Designing a nanobody against a Nocardia carrier domain-containing protein

A serine near the start of a helix is the landmark of this site on a carrier domain-containing protein from Nocardia. Beside it lies a patch of methionine, leucine and isoleucine side chains, bordered by a proline and several charged residues. The binder is a nanobody, whose three variable loops are called CDR1, CDR2 and CDR3.

Target sequence, possibly one domain of the protein: MTEHYGLTGTGPHTVDIDDSEAVLSVIEDQLGVGRPRPDLRMTDSIRDDIDLDSLSMMEALTRVEDEYRIELIDNPEIGEVVTVADLVALIQRVYRAAHPGSAGAEENS

Starting binder sequence: QLQLVESGGGLVQAGGSMRLSCAASRNIFFMSLGWHRQAPGKQRELVAKIAGAGTDYADSVKGRFTISRDNTKNTVYLQMNSLKVEDTAVYYCAAYFKADDEEYWGQGTQVTVSS

Predicted complex (target, then binder):
């Protein structure tokens, strides 16, 4: 079974966690499963500008958790998220805490 | 706007248990949510709060009350065990949106604990 072979050239999740637009693209991808992919801006409001029911939102966030191998939904900081930028930043912080060695893999030290 | 509707209150004997529910009209994933109560002649006080899986409780209810949430049902719960007469109050569900620095409140549900 082939996935993203060769094109990215790295192990699971060729992730540039420091690229906020790449994280945004992942969020858009996961929100778009089974529906039109949204075109989000960092300034968009999670509450008001992403029109998903609670089940669809949970499914999308679970897919984000799976993509990055993180725990996001149960993080107490989730209540501090207002905008798409806030969600991106939270994902970045949680990812770095969960994968300290992988942050070094993108190190340009 | 956000609407919060509490249910599950009523009369219960001391030592008993009761579960309150708070249904939200919108997605609650990104909200800080909680229960407050106001006894007759007292100021409204925080009872419990939840954000993500993080919870916090007033000292007077620790070990007896449990806050939880079901994001798929947009619902927050307060399980109240070992109830005491001093737990008698109107219980309010509240949600906090950080950007607004504003709390949204339900209409409240009466809990009466009889000896």
């Amino acid at each position: 079974m082939t996935e993203h072979y060769g094109l990215t050239g790295t192990g699971p999740h060729t992730v540039d966690i420091d690229d906020s637009e790449a994280v945004l693209s992942v969020i858009e991808d996961q929100l778009g499963v089974g529906r039109p992919r949204p075109d989000l801006r960092m300034t968009d409001s999670i509450r008001d500008d992403i029109d998903l029911d609670s089940l669809s939102m949970m499914e999308a966030l679970t897919r984000v958790e799976d993509e990055y191998r993180i725990e996001l939904i149960d993080n107490p900081e989730i209540g501090e998220v207002v905008t798409v930028a806030d969600l991106v930043a939270l994902i970045q912080r949680v990812y770095r805490a969960a994968h300290p060695g992988s942050a070094g893999a993108e190190e340009n030290s | 706007q956000l609407q919060l509707v509490e249910s599950g209150g009523g009369l219960v004997q001391a030592g008993g248990s009761m579960r309150l529910s708070c249904a939200a009209s919108r997605n609650i994933f990104f909200m800080s949510l909680g229960w407050h109560r106001q006894a007759p002649g007292k100021q409204r006080e925080l009872v419990a709060k939840i954000a993500g899986a993080g919870t916090d409780y007033a000292d007077s209810v620790k070990g007896r009350f449990t806050i939880s949430r079901d994001n798929t049902k947009n619902t927050v719960y307060l399980q109240m065990n070992s109830l005491k007469v001093e737990d008698t109050a109107v219980y309010y569900c509240a949600a906090y949106f950080k950007a607004d620095d504003e709390e949204y409140w339900g209409q409240g549900t009466q809990v009466t604990v009889s000896s």

All structures and effects described here come from computation, not from experiment. Residues are numbered sequentially along each chain, not by an antibody scheme. Each design makes a substitution in the binder and is compared with the baseline, the best design so far.

1. Problem: What does F29L, in CDR1, do to the starting binder? Solution: Predicted affinity is higher, and L29 enters the baseline. F29 rests against target M57, M58, L61 and I73. The smaller leucine keeps M58 and L61, while binder N27 gains a contact with target S54. A compact aliphatic side chain may let the loop settle more comfortably on this hydrophobic patch.

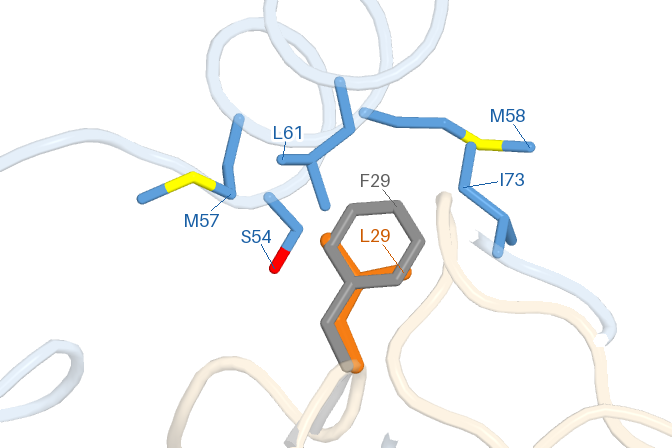
F29L, with the old side chain in gray, the new one in orange, and target S54, M57, M58, L61 and I73 in blue. These views use one predicted model apiece and draw its polar contacts as dashes; the text follows the consensus of the predictions, so the two can differ.

2. Problem: How does L29Y fare at the same position? Solution: The design is predicted to bind much more weakly, so leucine stays. L29 lies against target M58 and L61, whereas the tyrosine variant cannot be placed reliably. A rigid ring with a polar hydroxyl probably suits this greasy surface poorly.

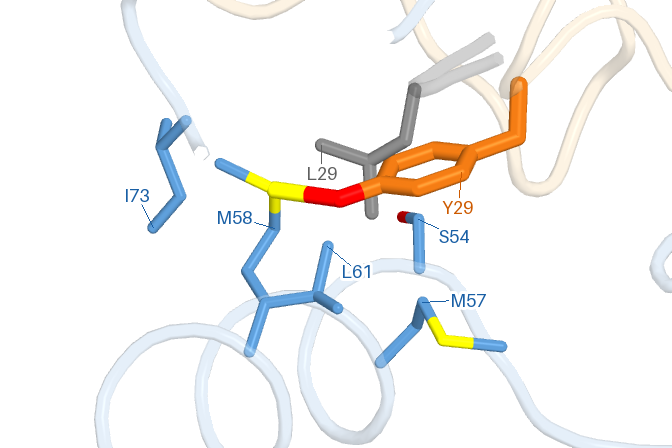
L29Y, shown with target S54, M57, M58, L61 and I73.

3. Problem: G54A adds a methyl group in CDR2. What follows? Solution: The predicted effect is positive, and A54 is carried forward. Glycine only grazes target D74 and P76, but alanine sits against the P76 ring, a small nonpolar contact that plausibly explains the gain. Elsewhere, binder R26 trades a hydrogen bond to the backbone of target R47 for packing against that residue.

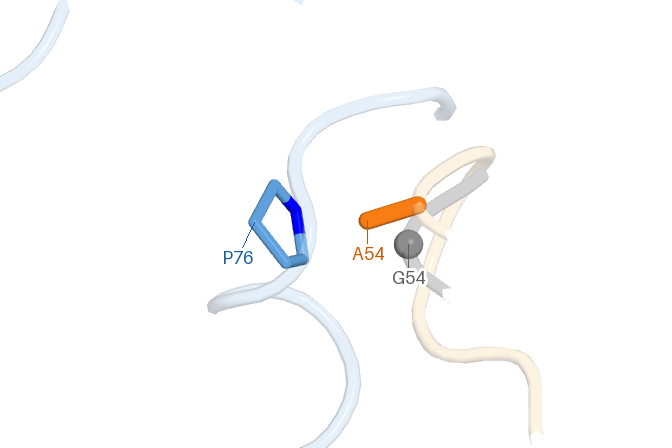
G54A beside target P76.

4. Problem: What happens when A51L enlarges another CDR2 side chain? Solution: Predicted affinity is lower, and A51 remains. Both residues touch target P76, and binder L29 even gains a contact with target I73. The contacts do not explain the loss, although crowding is a possibility.

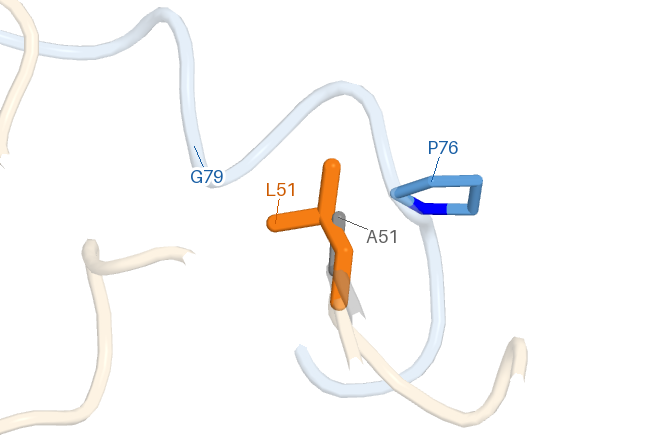
A51L, with target P76 and G79.

5. Problem: L29K brings a positive charge into CDR1. What is the effect? Solution: The predicted effect is strongly negative, leaving the baseline unchanged. Leucine here meets target M58, L61 and I78, while lysine yields no dependable model of the complex. Those nonpolar side chains presumably cannot compensate for stripping water from a charged group.

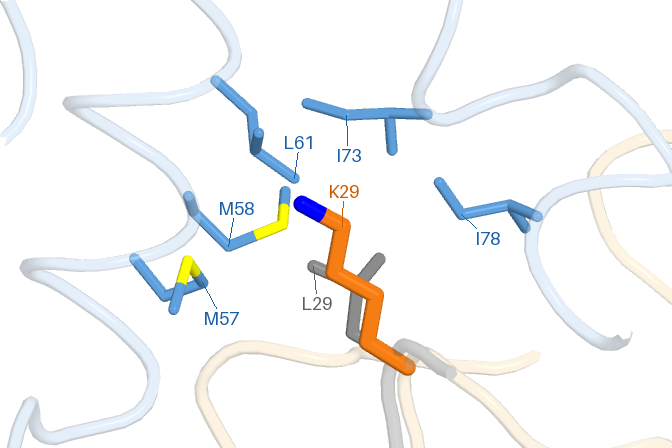
L29K laid onto the earlier design's pose, with target M57, M58, L61, I73 and I78.

6. Problem: How does CDR2 respond to G52Y? Solution: Predicted affinity is far lower, so glycine is kept. G52 lightly brushes target I73, D74, N75, P76 and I78. With tyrosine, the binder's placement becomes uncertain, suggesting that the loop runs too close to the target to admit a ring.

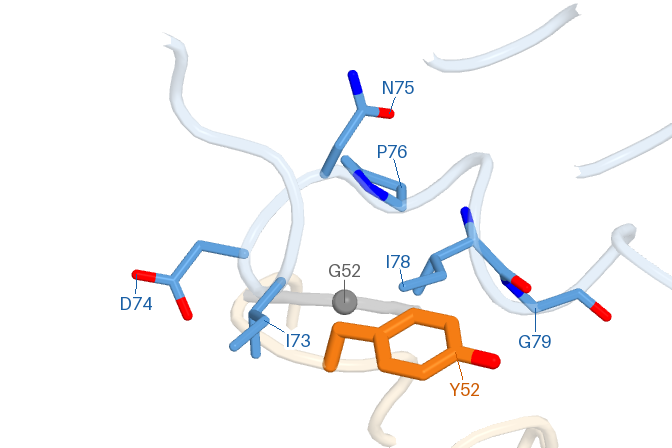
G52Y, with target I73, D74, N75, P76, I78 and G79.

7. Problem: N27L exchanges a polar CDR1 residue for a nonpolar one of similar size. What results? Solution: Predicted affinity is essentially unchanged, and the baseline keeps N27. Asparagine contacts target S54, and leucine reaches M57 as well. An added hydrophobic contact does not necessarily improve a design.

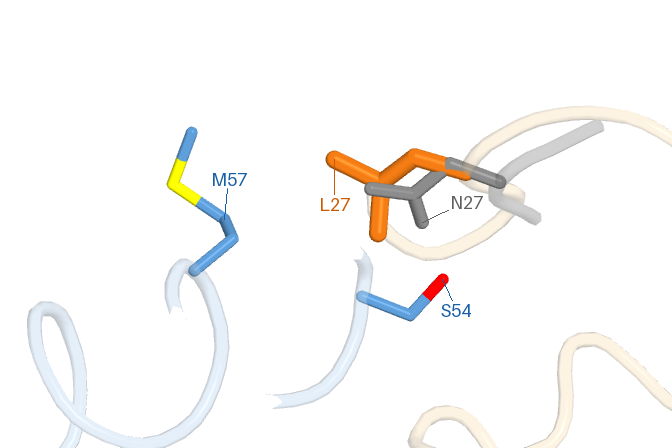
N27L near target S54 and M57.

8. Problem: What does A53V do in CDR2? Solution: Much weaker binding is predicted, and the substitution is dropped. A53 rests on target D74, and their backbones share a hydrogen bond. The valine variant has no trustworthy pose, perhaps because a larger, branched side chain disturbs this close approach.

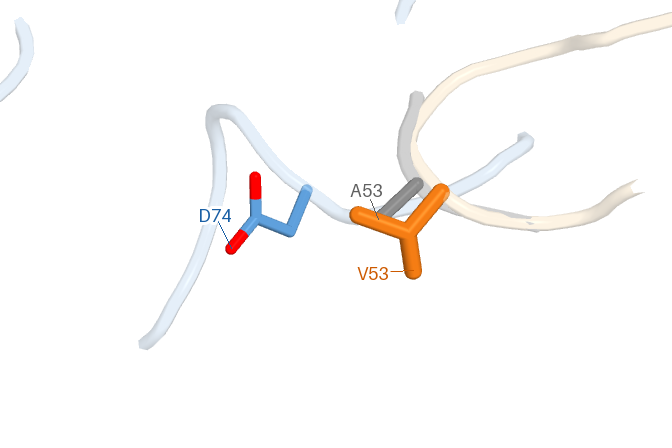
A53V beside target D74.

9. Problem: How does A53R, with its long, positively charged side chain, compare with the baseline? Solution: Its predicted affinity is much lower, so A53 stays. Arginine preserves both the backbone hydrogen bond and the packing with target D74, so the contacts leave the drop unexplained. Placing a positive charge near an aspartate is no guarantee of a gain.

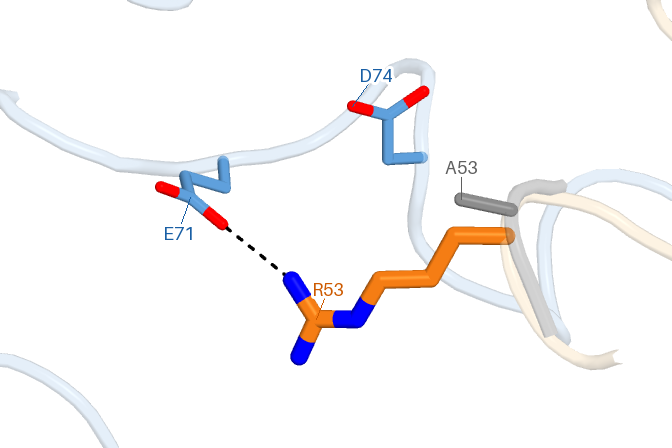
A53R, with target E71 and D74.

10. Problem: D100S changes an acidic CDR3 residue to a neutral one. What is the outcome? Solution: The design is predicted to bind more weakly, and D100 is retained. Aspartate forms a salt bridge with target R47, whereas serine finds no lasting partner. Binder K98 also loses its salt bridge to target E80, and binder R26 no longer sits by R47. The aspartate may therefore help to position CDR3.

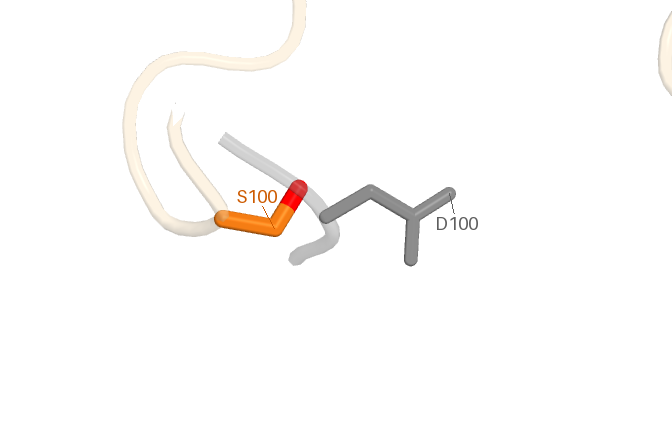
D100S, with the old binder laid onto the new pose and no target residue near enough to be drawn.

11. Problem: What comes of F30Q in CDR1? Solution: There is a large negative predicted effect, and F30 stays. Its ring nestles among target I46, M57, I78 and V81, while the glutamine variant cannot be positioned with confidence. A polar amide is probably a poor replacement for a broad hydrophobic face among these residues.

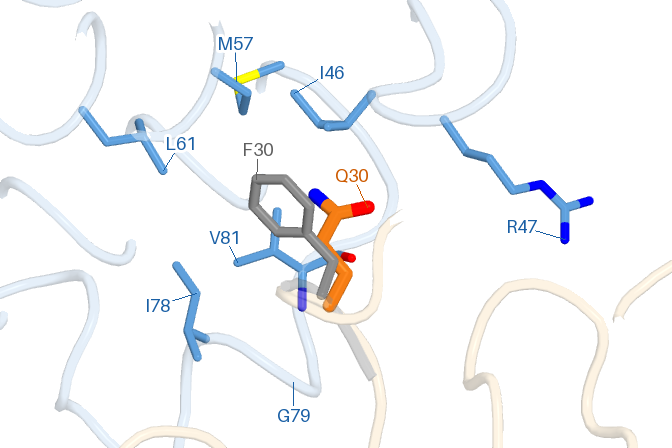
F30Q laid onto the earlier design's pose, with target I46, R47, M57, L61, I78, G79 and V81.

12. Problem: A53E introduces a negative charge in CDR2. How does it fare? Solution: Predicted affinity is far lower, and the baseline stands. Glutamate keeps alanine's backbone hydrogen bond and packing with target D74, but brings like charges together. Repulsion may contribute, though the losses with valine and arginine point to size as the shared problem.

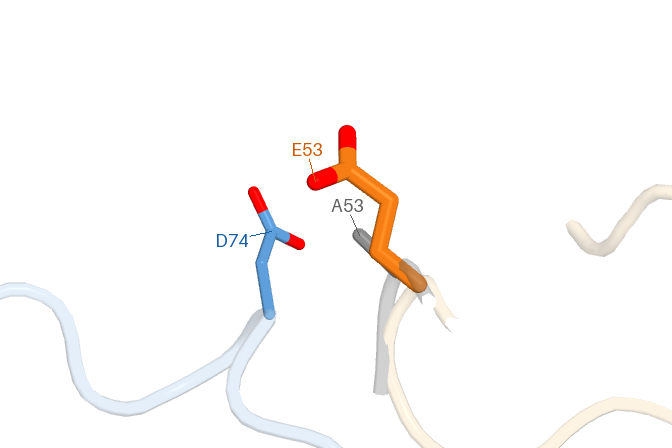
A53E next to target D74.

13. Problem: What is the effect of L29R in CDR1? Solution: This design is predicted to bind far more weakly and is set aside. Leucine contacts target M58, L61 and I78, but no reliable arrangement emerges for arginine. As with lysine, a long, charged side chain seems mismatched to the nonpolar patch.

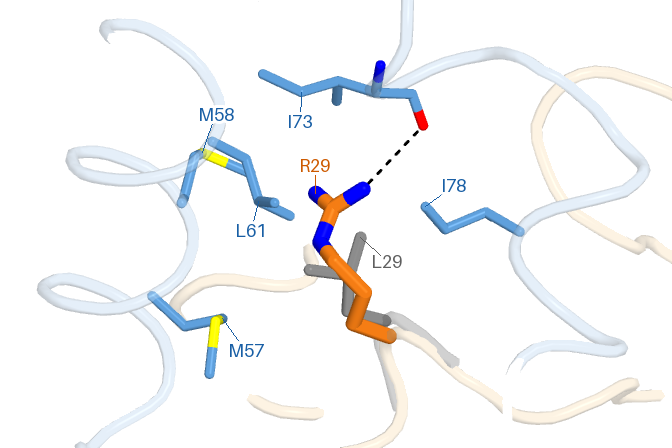
L29R, with target M57, M58, L61, I73 and I78.

14. Problem: F97D replaces an aromatic ring in CDR3 with a short acid. What happens? Solution: The design is predicted to bind much more tightly and becomes the baseline. F97 leans against target R47, whereas D97 forms a salt bridge with it, and binder R26 stops packing against that arginine. Charge pairing appears to serve R47 better than a ring does, even with binder D100 already there.

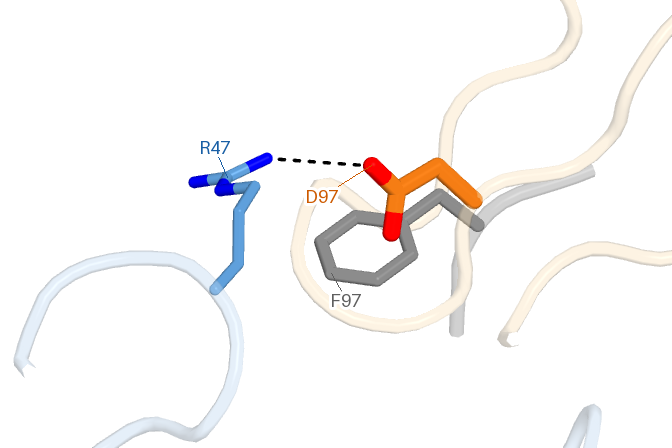
F97D beside target R47.

15. Problem: R26K swaps one basic residue for another in CDR1. What does it do? Solution: The predicted effect is negative, so R26 remains. Either side chain puts a positive charge near target R47, and the contacts offer no clear reason for preferring arginine.

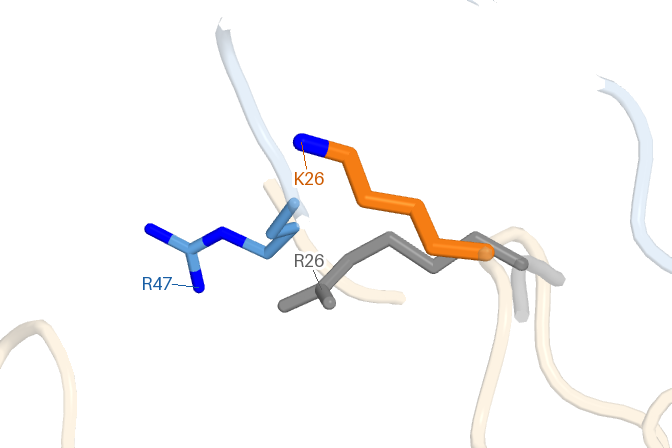
R26K near target R47.

16. Problem: How does G52V affect the design at CDR2? Solution: Predicted affinity is much lower, and G52 is kept. Glycine skims target I73 through P76 and also I78, while valine leaves the binding pose in doubt. Even a side chain well short of tyrosine's size seems too large here.

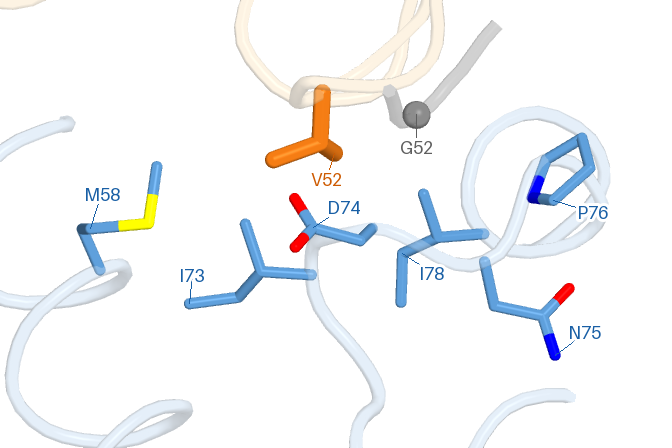
G52V, with target M58, I73, D74, N75, P76 and I78.

17. Problem: L29F restores the original CDR1 residue, now alongside binder A54 and D97. What is the result? Solution: Binding is predicted to be far weaker, so L29 stays. Leucine touches target M58, L61 and I73, and phenylalanine adds I78, so lost contacts at this position cannot be the cause. The direction agrees with design 1, suggesting that shape matters more than reach.

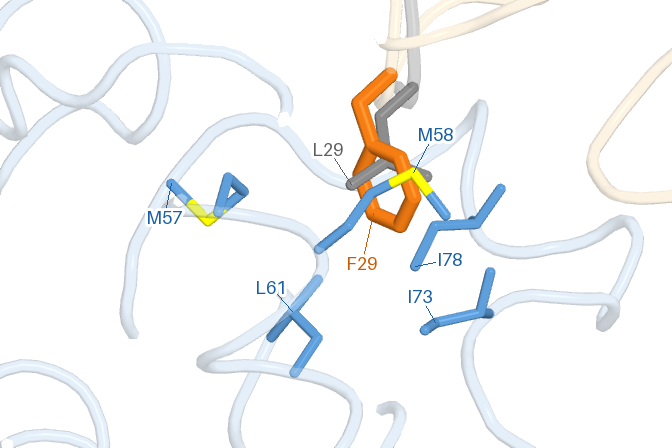
L29F, with target M57, M58, L61, I73 and I78.

18. Problem: What does G52I do in CDR2? Solution: The predicted effect is strongly negative, and the baseline is unchanged. Glycine makes only glancing contact with target I73 through P76 and with I78, and the isoleucine variant has no convincing placement. Together with tyrosine and valine, this implies a lack of room.

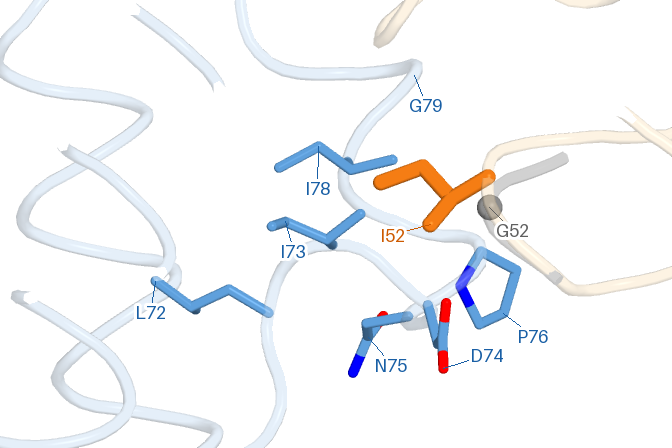
G52I laid onto the earlier design's pose, with target L72, I73, D74, N75, P76, I78 and G79.

The best overall is design 14, which combines F29L, G54A and F97D. Its predicted affinity is far higher than that of the starting binder, and its interface is modelled with confidence.

Final binder sequence: QLQLVESGGGLVQAGGSMRLSCAASRNILFMSLGWHRQAPGKQRELVAKIAGAATDYADSVKGRFTISRDNTKNTVYLQMNSLKVEDTAVYYCAAYDKADDEEYWGQGTQVTVSS

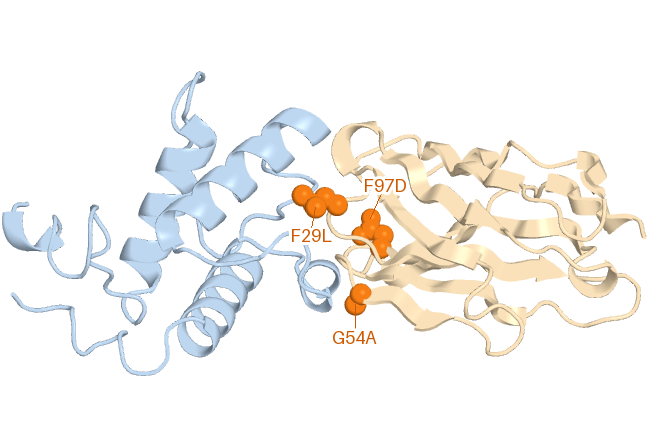
The final complex, with the target in pale blue, the binder in pale orange, and the side chains changed by F29L, G54A and F97D as orange spheres.

Against this target, the predictions favor a hydrophobic centre supplied by CDR1. Binder F30 covers target I46, M57, L61, I78 and V81, while binder L29 meets M58, L61 and I73. Position 30 prefers its aromatic ring to a polar amide, and position 29 prefers leucine to the aromatic and positively charged alternatives tried. The binder's framework extends this surface through N71 on target M58, T72 on L55 and M58, and a hydrogen bond from N74 to target S54, although no design tests these positions.

In CDR2, the predictions favor small residues: alanines at binder 51 and 54 against target P76, glycine at 52, and alanine at 53, where the backbone pairs with target D74. An added methyl helps at 54, but every enlargement tried at 51, 52 or 53 lowers predicted affinity.

In CDR3, they favor complementary charges, with binder D97 and D100 both bridging to target R47, and binder K98 paired with target E80. Binder R26 also does better than lysine, for reasons that remain unclear. The changes to avoid, by these predictions, are charge or polarity in the hydrophobic centre, bulk along CDR2, and the loss of an acidic partner for target R47.